# Reading a binding site: a nanobody against YhbY

## The site and the starting pair

How do you hold a surface that is greasy and charged at once? This site offers a helix with methionines set among positive side chains, and beside it a loop near the end of the chain that is acidic at one end and oily at the other. A binder has to cover the oil without stranding the charges.

The target is the ribosome assembly RNA-binding protein YhbY from Eubacteriales, and the binder is a nanobody. Every structure and every outcome below is computed: these are forecasts of how binding changes, not measurements, and whether any design really binds is unknown.

Target sequence: MINGKQRAMLRKMGNRLDPTIQIGKGGINENVINEARRELFDKELVKISVLRNVPESTKQISDEIARQTGAEVVQVIGRKFVLYKRNEEEPIIML

Starting nanobody: QVQLQESGGGLVQPGGSLRLSCAASGTFFSITVMGWYRQAPGKERELVASITAGGKTFYAESVEGRFTISRDNVKNTLYLQMNSLKPEDTAMYYCRDRVFSSWGQGTQVTVSS

Predicted structure:
Amino acid sequence: MINGKQRAMLRKMGNRLDPTIQIGKGGINENVINEARRELFDKELVKISVLRNVPESTKQISDEIARQTGAEVVQVIGRKFVLYKRNEEEPIIML
Amino acid sequence: QVQLQESGGGLVQPGGSLRLSCAASGTFFSITVMGWYRQAPGKERELVASITAGGKTFYAESVEGRFTISRDNVKNTLYLQMNSLKPEDTAMYYCRDRVFSSWGQGTQVTVSS
């Protein structure tokens, strides 16, 4: 979907994002998915953090949320990950 | 990190004009959506106008036809030209980067009746 140059730019942007969604003991649920969808629609880019008490790996969680939202995983660093999804109706980031 | 600094506010008579500026420091200005918001005393911040990286503009109904948003990607500066100002336009005006949710400190616009 996105090429390597586009991914590199999104990673630079992601480094400057603050997380806006936290995943805790309840794991991935419909509220988390809906929040991610809203953020992706509004900003195309979202950073999500995973609390230390979550047994699944951050990569497993990022892959599953990306699948359910139709997003791409931009980066996974420690307990945080960044998703990207182009808003086809109203593009926000010019890649 | 993106830092935003608004300027150009002031006291103006109804029907007057002002031009607001927002200086942005950062490498992402040219590829993001920028916007102007305003907040009157006791009210929530509201979107006034936005502009995409490609130059497509959107305006709140209350300001359409009177305000013009523009951007200069060389100077990393966002502008709001405000014409035919009304007392109800009195507010603190803020610029914002959509993706990073960064806010400036604001610039006061006061339109005396």

Residues are numbered sequentially along each chain as shown, not by an antibody scheme. On the target, the helix supplies Met9, Lys12, Met13 and Arg16, with Leu17 just after; Asp42 and Lys43 lie on a second helix, and the late loop runs from Glu90 to Met94. The nanobody meets them with its three variable loops, CDR1, CDR2 and CDR3. Each candidate is compared with the baseline, the best design so far, which at first is the starting nanobody.

## The helix face

Q: Briefly: leucine in place of Phe100, in CDR3, and predicted binding?

A: Impairs it, plainly, according to the model. The baseline's Phe100 lies against the target's Met13, Arg16 and Leu17, while Leu100 keeps only Leu17. Nearby, the binder's Val99 gains Met13, but Arg98 loses its hydrogen bond to the backbone of Asp42. Probably the smaller, non-aromatic side chain covers too little of the helix. The baseline stays as it was.

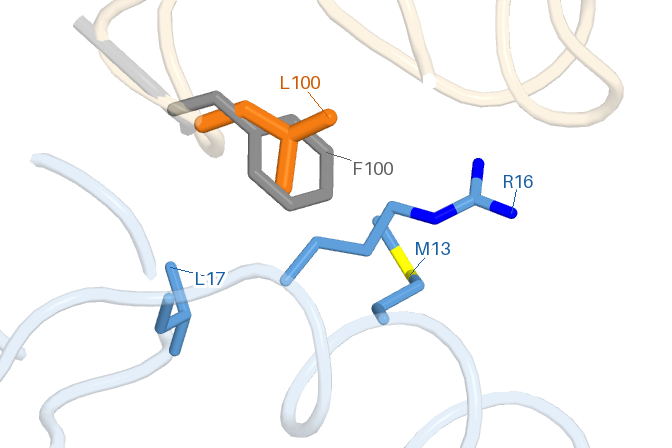
Leucine in place of Phe100, with the old side chain gray, the new one orange, and the target's Met13, Arg16 and Leu17 blue. Here and below, any dashes link polar atoms that lie close in one sampled model; a bond that most other predictions lack is treated as absent in the text.

Q: Does pairing asparagine in place of Val99 with leucine in place of Phe100 leave the predicted affinity of the binder intact?

A: No, predicted affinity drops, and by a large margin. In the baseline, Val99 rests on the target's Ile93, beside Phe100 on the helix. With both CDR3 mutations, the model finds no placement it trusts, so there are no new contacts to compare. Leucine alone costs less, which suggests that polar asparagine suits this oily spot badly. Neither mutation is kept.

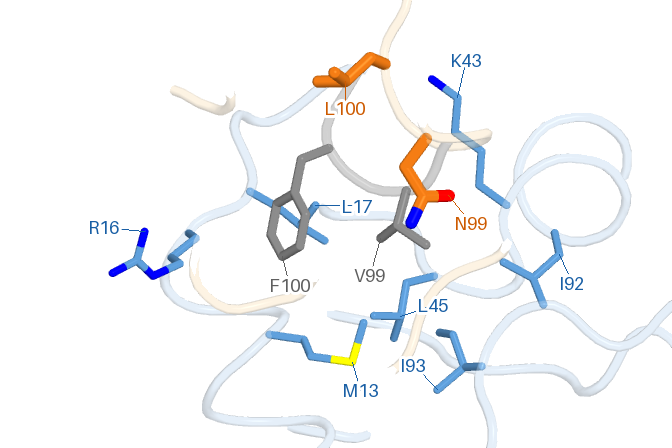
Asparagine in place of Val99 and leucine in place of Phe100, near the target's Met13, Arg16, Leu17, Lys43, Leu45, Ile92 and Ile93.

Q: I'm tempted to drop alanine in place of Phe28, in CDR1, from the panel. Would that mean missing a better predicted binder?

A: No, drop it; predicted binding declines severely. Phe28 covers four target residues in the baseline, Met9, Lys12, Met13 and Arg16, and without it the model cannot settle on a reliable pose. As a single mutation, this one is easy to read: alanine is likely too small to cover that stretch of helix. Phe28 stays.

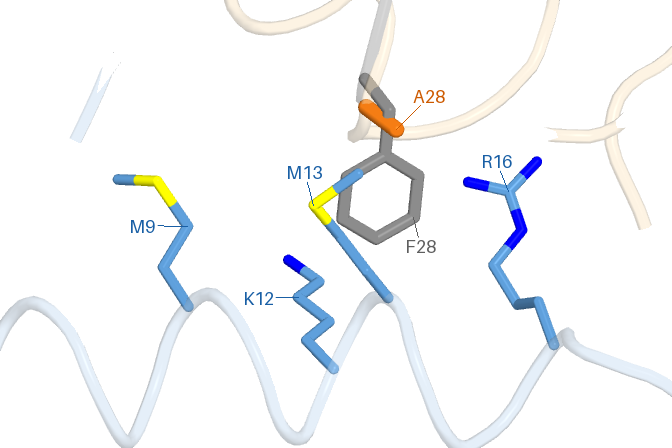
Alanine in place of Phe28, facing the target's Met9, Lys12, Met13 and Arg16.

Q: Is the pair of valine in place of Ala53, in CDR2, and serine in place of Phe100 harmful or helpful?

A: Harmful, apparently, with a large predicted loss. Ala53 sits against the target's Met94 in the baseline, and Phe100 covers Met13, Arg16 and Leu17. The pair leaves the complex without a dependable pose. Serine is small and polar, a poor stand-in for an aromatic ring, but the two mutations came together and valine's share is unknown. The baseline is unchanged.

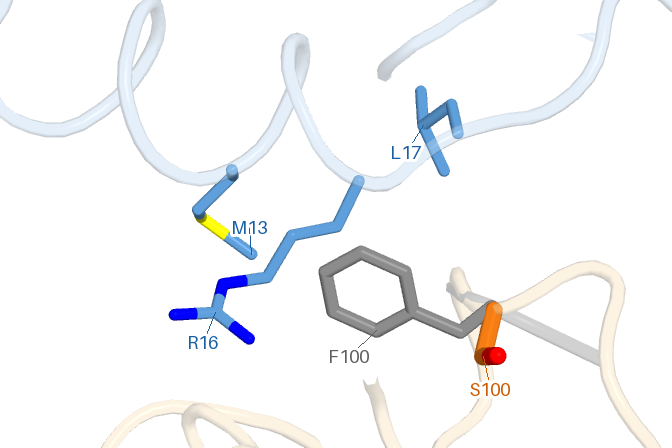
Serine in place of Phe100, beside the target's Met13, Arg16 and Leu17.

Q: Would one anticipate the candidate with isoleucine in place of Phe100 to bind the target less well than the baseline?

A: Yes, plainly weaker binding is predicted. Ile100 still touches the target's Met13 and Arg16 but gives up Leu17. Two neighbors in the binder's CDR3 also lose hydrogen bonds: Arg98 to the backbone of Asp42, and Ser101 to Lys43. As with leucine, the likely shortfall is the missing aromatic ring. Phe100 remains.

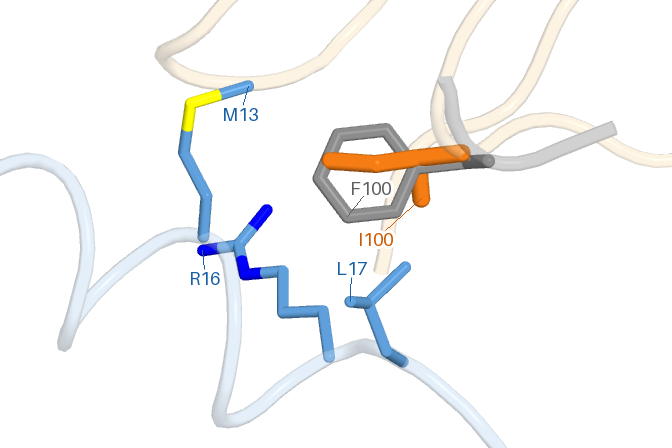
Isoleucine in place of Phe100, beside the target's Met13, Arg16 and Leu17.

Q: What would you expect if isoleucine in place of Phe28 and threonine in place of Ile31, both in CDR1, were applied to the binder and then modelled against the target?

A: Expect much weaker binding, by prediction. Phe28 covers the helix in the baseline. Ile31 touches the target's Met9, Met13, Ile93 and Met94, and its backbone hydrogen-bonds with that of Met94. With both changed, no trustworthy pose emerges. Both mutations shrink a greasy side chain, which may be the trouble, but their effects cannot be separated. The baseline is still the starting nanobody.

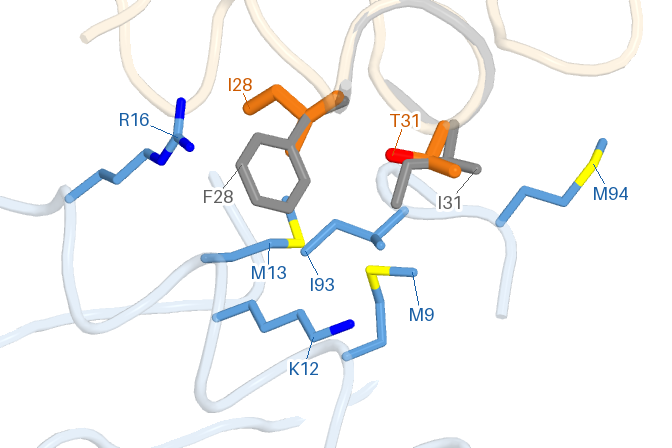
Threonine in place of Ile31 and isoleucine in place of Phe28, laid onto the earlier design's pose, near the target's Met9, Lys12, Met13, Arg16, Ile93 and Met94.

## The late loop

Q: Briefly: threonine in place of Val33, in CDR1, and predicted binding?

A: Improves it, plainly, in the model. Val33 merely rests on the target's Ile92. Thr33 keeps that contact and adds two hydrogen bonds, one between the two backbones and one from its side chain to the backbone of Ile92. The binder's Val99 also gains Met13. Threonine is about valine's size but carries a hydroxyl, which probably explains the gain. Thr33 joins the baseline.

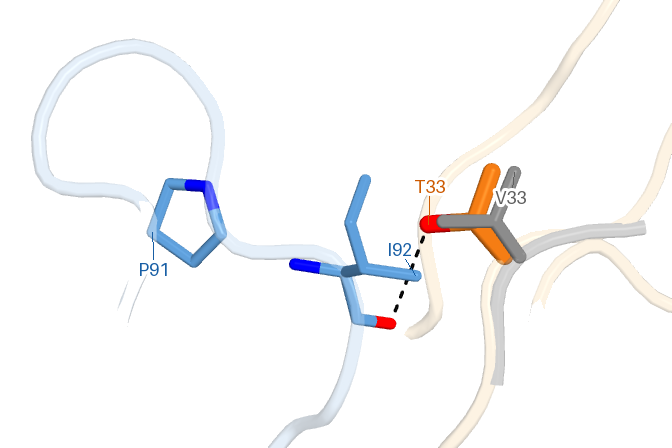
Threonine in place of Val33, beside the target's Pro91 and Ile92.

Q: Does pairing lysine in place of Phe58, in CDR2, with proline in place of Val99, in CDR3, leave the predicted affinity of the binder intact?

A: No, predicted affinity actually increases, by a clear step. Phe58 only grazes the target's Glu90, whereas Lys58 forms a salt bridge with it. Val99 touches Met13, Leu45 and Ile93; Pro99 trades Leu45 for Ile92. Opposite charges meeting at Glu90 may well help, though the pair does not show which mutation matters more. Both are carried forward.

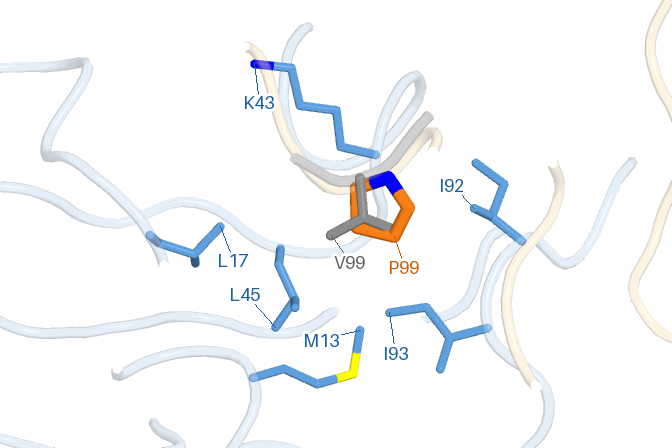
Proline in place of Val99, near the target's Met13, Leu17, Lys43, Leu45, Ile92 and Ile93.

Q: I'm tempted to drop alanine in place of Gly54, in CDR2, from the panel. Would that mean missing a better predicted binder?

A: No, it is predicted to bind about the same. Gly54 makes only a glancing contact with the target's Met94, and Ala54 makes no lasting one. With so little at stake there, a small change probably has little to act on. Gly54 stays in the baseline.

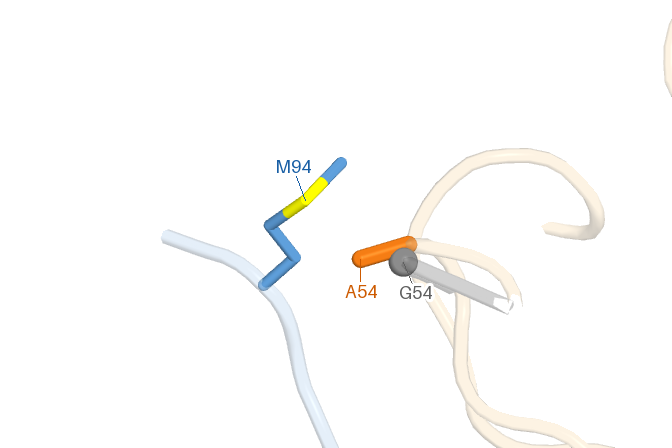
Alanine in place of Gly54, near the target's Met94.

## The CDR3 loop

Q: Is tyrosine in place of Phe100 harmful or helpful?

A: Neither, apparently; the prediction barely moves. Tyr100 keeps all of Phe100's partners on the target, Met13, Arg16 and Leu17, and its side chain adds a hydrogen bond to the backbone of Met13. The retained aromatic ring likely explains why nothing is lost. Why the extra bond brings no gain, the contacts don't say. The baseline keeps Phe100.

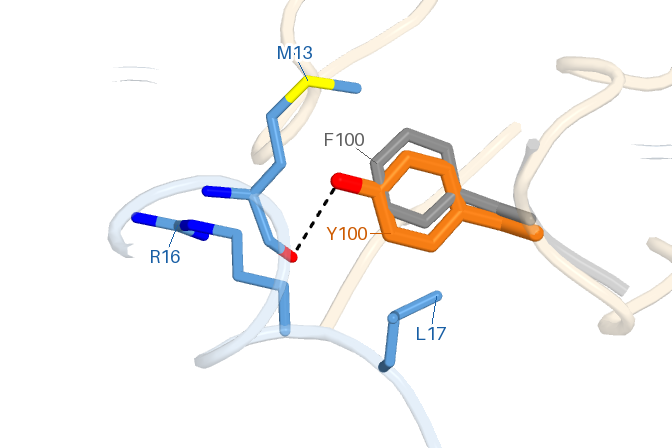
Tyrosine in place of Phe100, beside the target's Met13, Arg16 and Leu17.

Q: Would one anticipate the candidate with isoleucine in place of Arg98 and threonine in place of Ser101 to bind the target less well than the baseline?

A: No, comparable binding is predicted. That is surprising on paper. Arg98 has salt bridges with the target's Asp42 and Glu90, a hydrogen bond to the backbone of Asp42, and contact with Ile92; Ile98 keeps only Ile92. Ser101's hydrogen bond to Lys43 goes too, leaving Thr101 lightly against Thr20 and Lys43. The contacts alone don't explain the tie. Neither mutation is adopted.

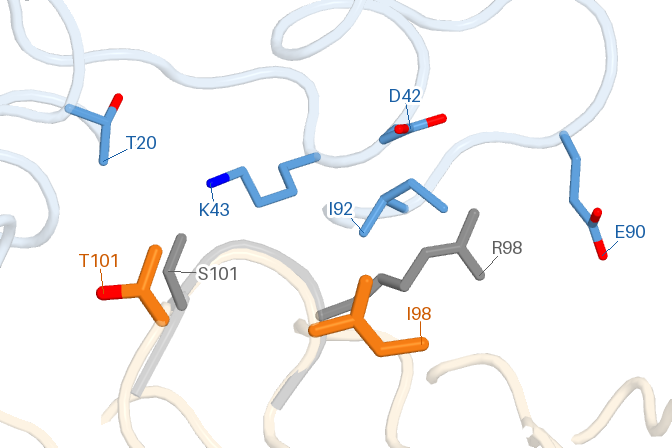
Isoleucine in place of Arg98 and threonine in place of Ser101, near the target's Thr20, Asp42, Lys43, Glu90 and Ile92.

Q: What would you expect if phenylalanine in place of Arg98 were applied to the binder and then modelled against the target?

A: Expect roughly unchanged binding, by prediction. Phe98 gives up every polar contact that Arg98 makes with Asp42 and Glu90, and only brushes the target's Lys43 and Ile92. Because this mutation stands alone, it suggests that a positive charge at position 98 is not essential. Arg98 nevertheless stays in the baseline.

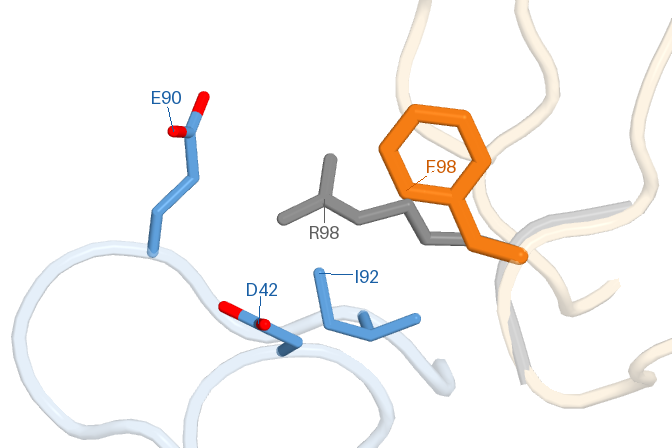
Phenylalanine in place of Arg98, near the target's Asp42, Glu90 and Ile92.

## Where the loops work together

Q: Briefly: isoleucine in place of Thr32, in CDR1, together with tyrosine in place of Arg98, and predicted binding?

A: Improves it, plainly, in the model. Ile32 adds a light touch on the target's Ile93 to those on Met13 and Ile92. Tyr98 loses arginine's salt bridges and lightly meets Asp42, Lys43 and Ile92. Ser101 loses its bond to Lys43, but the binder's Arg96 no longer crowds that lysine. Easing this clash of like charges may help, though the contacts don't settle it. Both mutations enter the baseline.

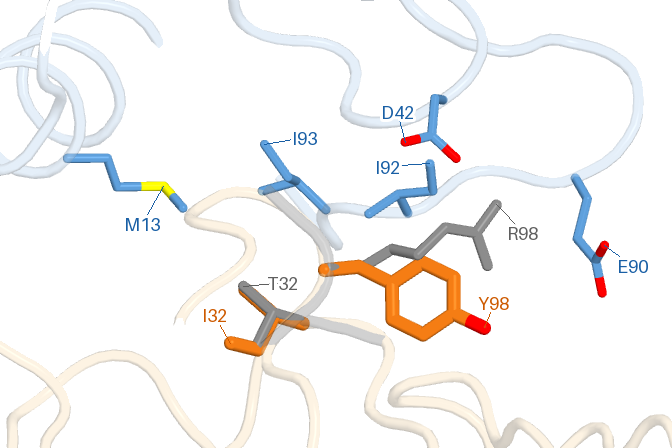
Tyrosine in place of Arg98 and isoleucine in place of Thr32, near the target's Met13, Asp42, Glu90, Ile92 and Ile93.

Q: Does the trio of lysine in place of Ile31, arginine in place of Lys58 and tryptophan in place of Phe100 leave the predicted affinity of the binder intact?

A: No, predicted affinity actually increases, again plainly. Lys31 keeps its backbone bond with the target's Met94 and touches Met9 and Met94. Arg58 retains the salt bridge with Glu90. Trp100 holds Met13, Arg16 and Leu17 and adds a side-chain hydrogen bond to the backbone of Met13. Elsewhere, Gln3 gains Arg16 and Thr52 gains Glu90, while Thr33's side chain loses its bond to Ile92. Tryptophan's larger aromatic surface may contribute, but the trio cannot be untangled. All three are carried forward.

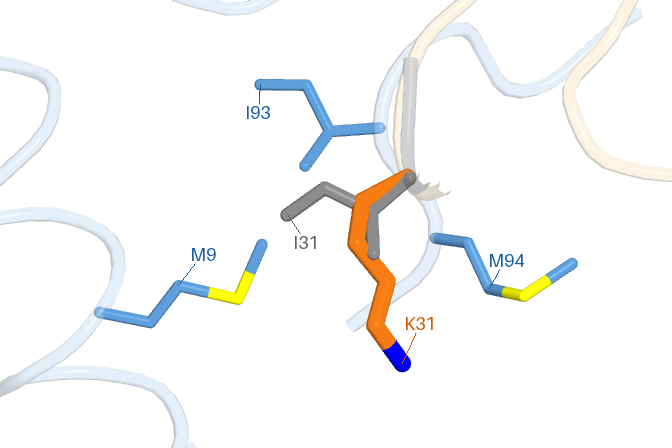
Lysine in place of Ile31, near the target's Met9, Ile93 and Met94.

Q: I'm tempted to drop isoleucine in place of Phe28 plus threonine in place of Ile32 from the panel. Would that mean missing a better predicted binder?

A: No, drop the pair; predicted binding falls sharply. Phe28 covers the target's Met9, Lys12 and Met13 in the baseline, while Ile32 only skims Met13 and Ile92. With both replaced, the model has no pose to stand behind. Losing the aromatic ring at 28 is the likelier cause, given that position's broader contacts, but the pair does not prove it. Phe28 and Ile32 stay.

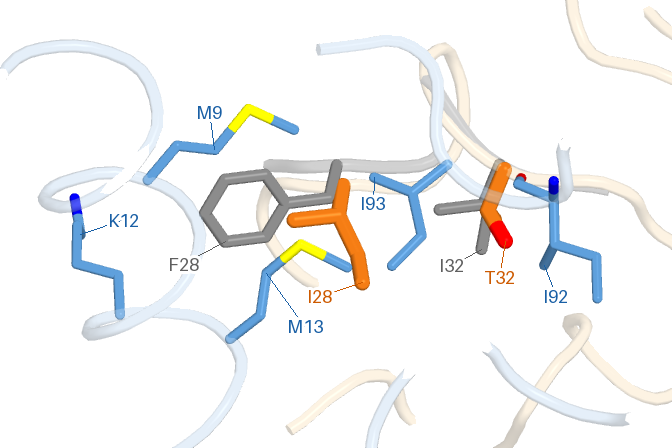
Isoleucine in place of Phe28 and threonine in place of Ile32, laid onto the earlier design's pose, near the target's Met9, Lys12, Met13, Ile92 and Ile93.

Q: Is phenylalanine in place of Pro99 harmful or helpful?

A: Harmful, apparently, and the predicted loss is large. Phe99 still touches the target's Met13 and Ile93, gives up Ile92, and gains Leu17 and Leu45. Around it, however, the binder's Phe28 leaves Met9 and Lys12 for Arg16, and Gln3 loses Arg16. The bulkier side chain may disturb its neighbors' fit, though the contacts alone don't account for so large a drop. Pro99 stays.

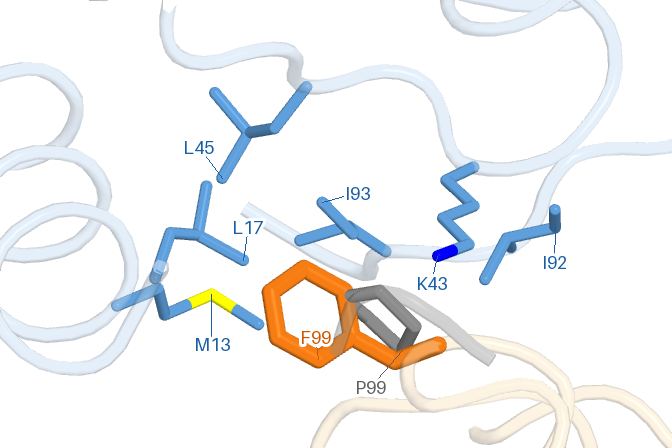
Phenylalanine in place of Pro99, near the target's Met13, Leu17, Lys43, Leu45, Ile92 and Ile93.

## The final design

The overall best is the baseline with Lys31, Ile32, Thr33, Arg58, Tyr98, Pro99 and Trp100. Its predicted binding is far better than the starting nanobody's, and the model is confident of its pose.

Final nanobody: QVQLQESGGGLVQPGGSLRLSCAASGTFFSKITMGWYRQAPGKERELVASITAGGKTRYAESVEGRFTISRDNVKNTLYLQMNSLKPEDTAMYYCRDYPWSSWGQGTQVTVSS

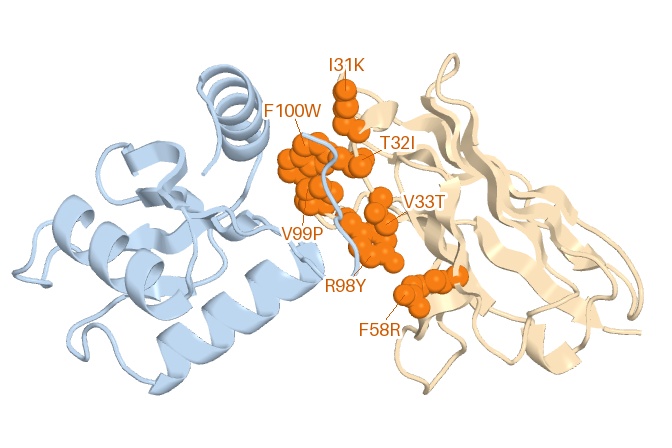
The whole final complex, with the target pale blue, the binder pale orange, and the side chains that differ from the start shown as orange spheres.

## What this target wants from a binder

The predictions favor aromatic side chains on the helix. Position 28 wants phenylalanine: alanine alone fails badly, and isoleucine fails in both pairs that include it. Position 100 wants a ring too. Tyrosine matches phenylalanine, tryptophan appears in the best design, and leucine and isoleucine each fall short.

On the late loop, threonine at 33 is the clearest gain, since it was tried alone. A positive side chain at 58 suits the target's Glu90, though lysine and arginine both arrived with other mutations. Lysine is accepted at 31 within its trio, where the backbone bond to Met94 survives.

At 99, proline is favored over phenylalanine, and asparagine looks risky. Position 98 is forgiving: arginine's salt bridges can go without a predicted penalty, and tyrosine came with a gain alongside Ile32. What to avoid, then, is shrinking the rings that cover the helix, adding bulk at 99, or counting contacts as if each were worth the same.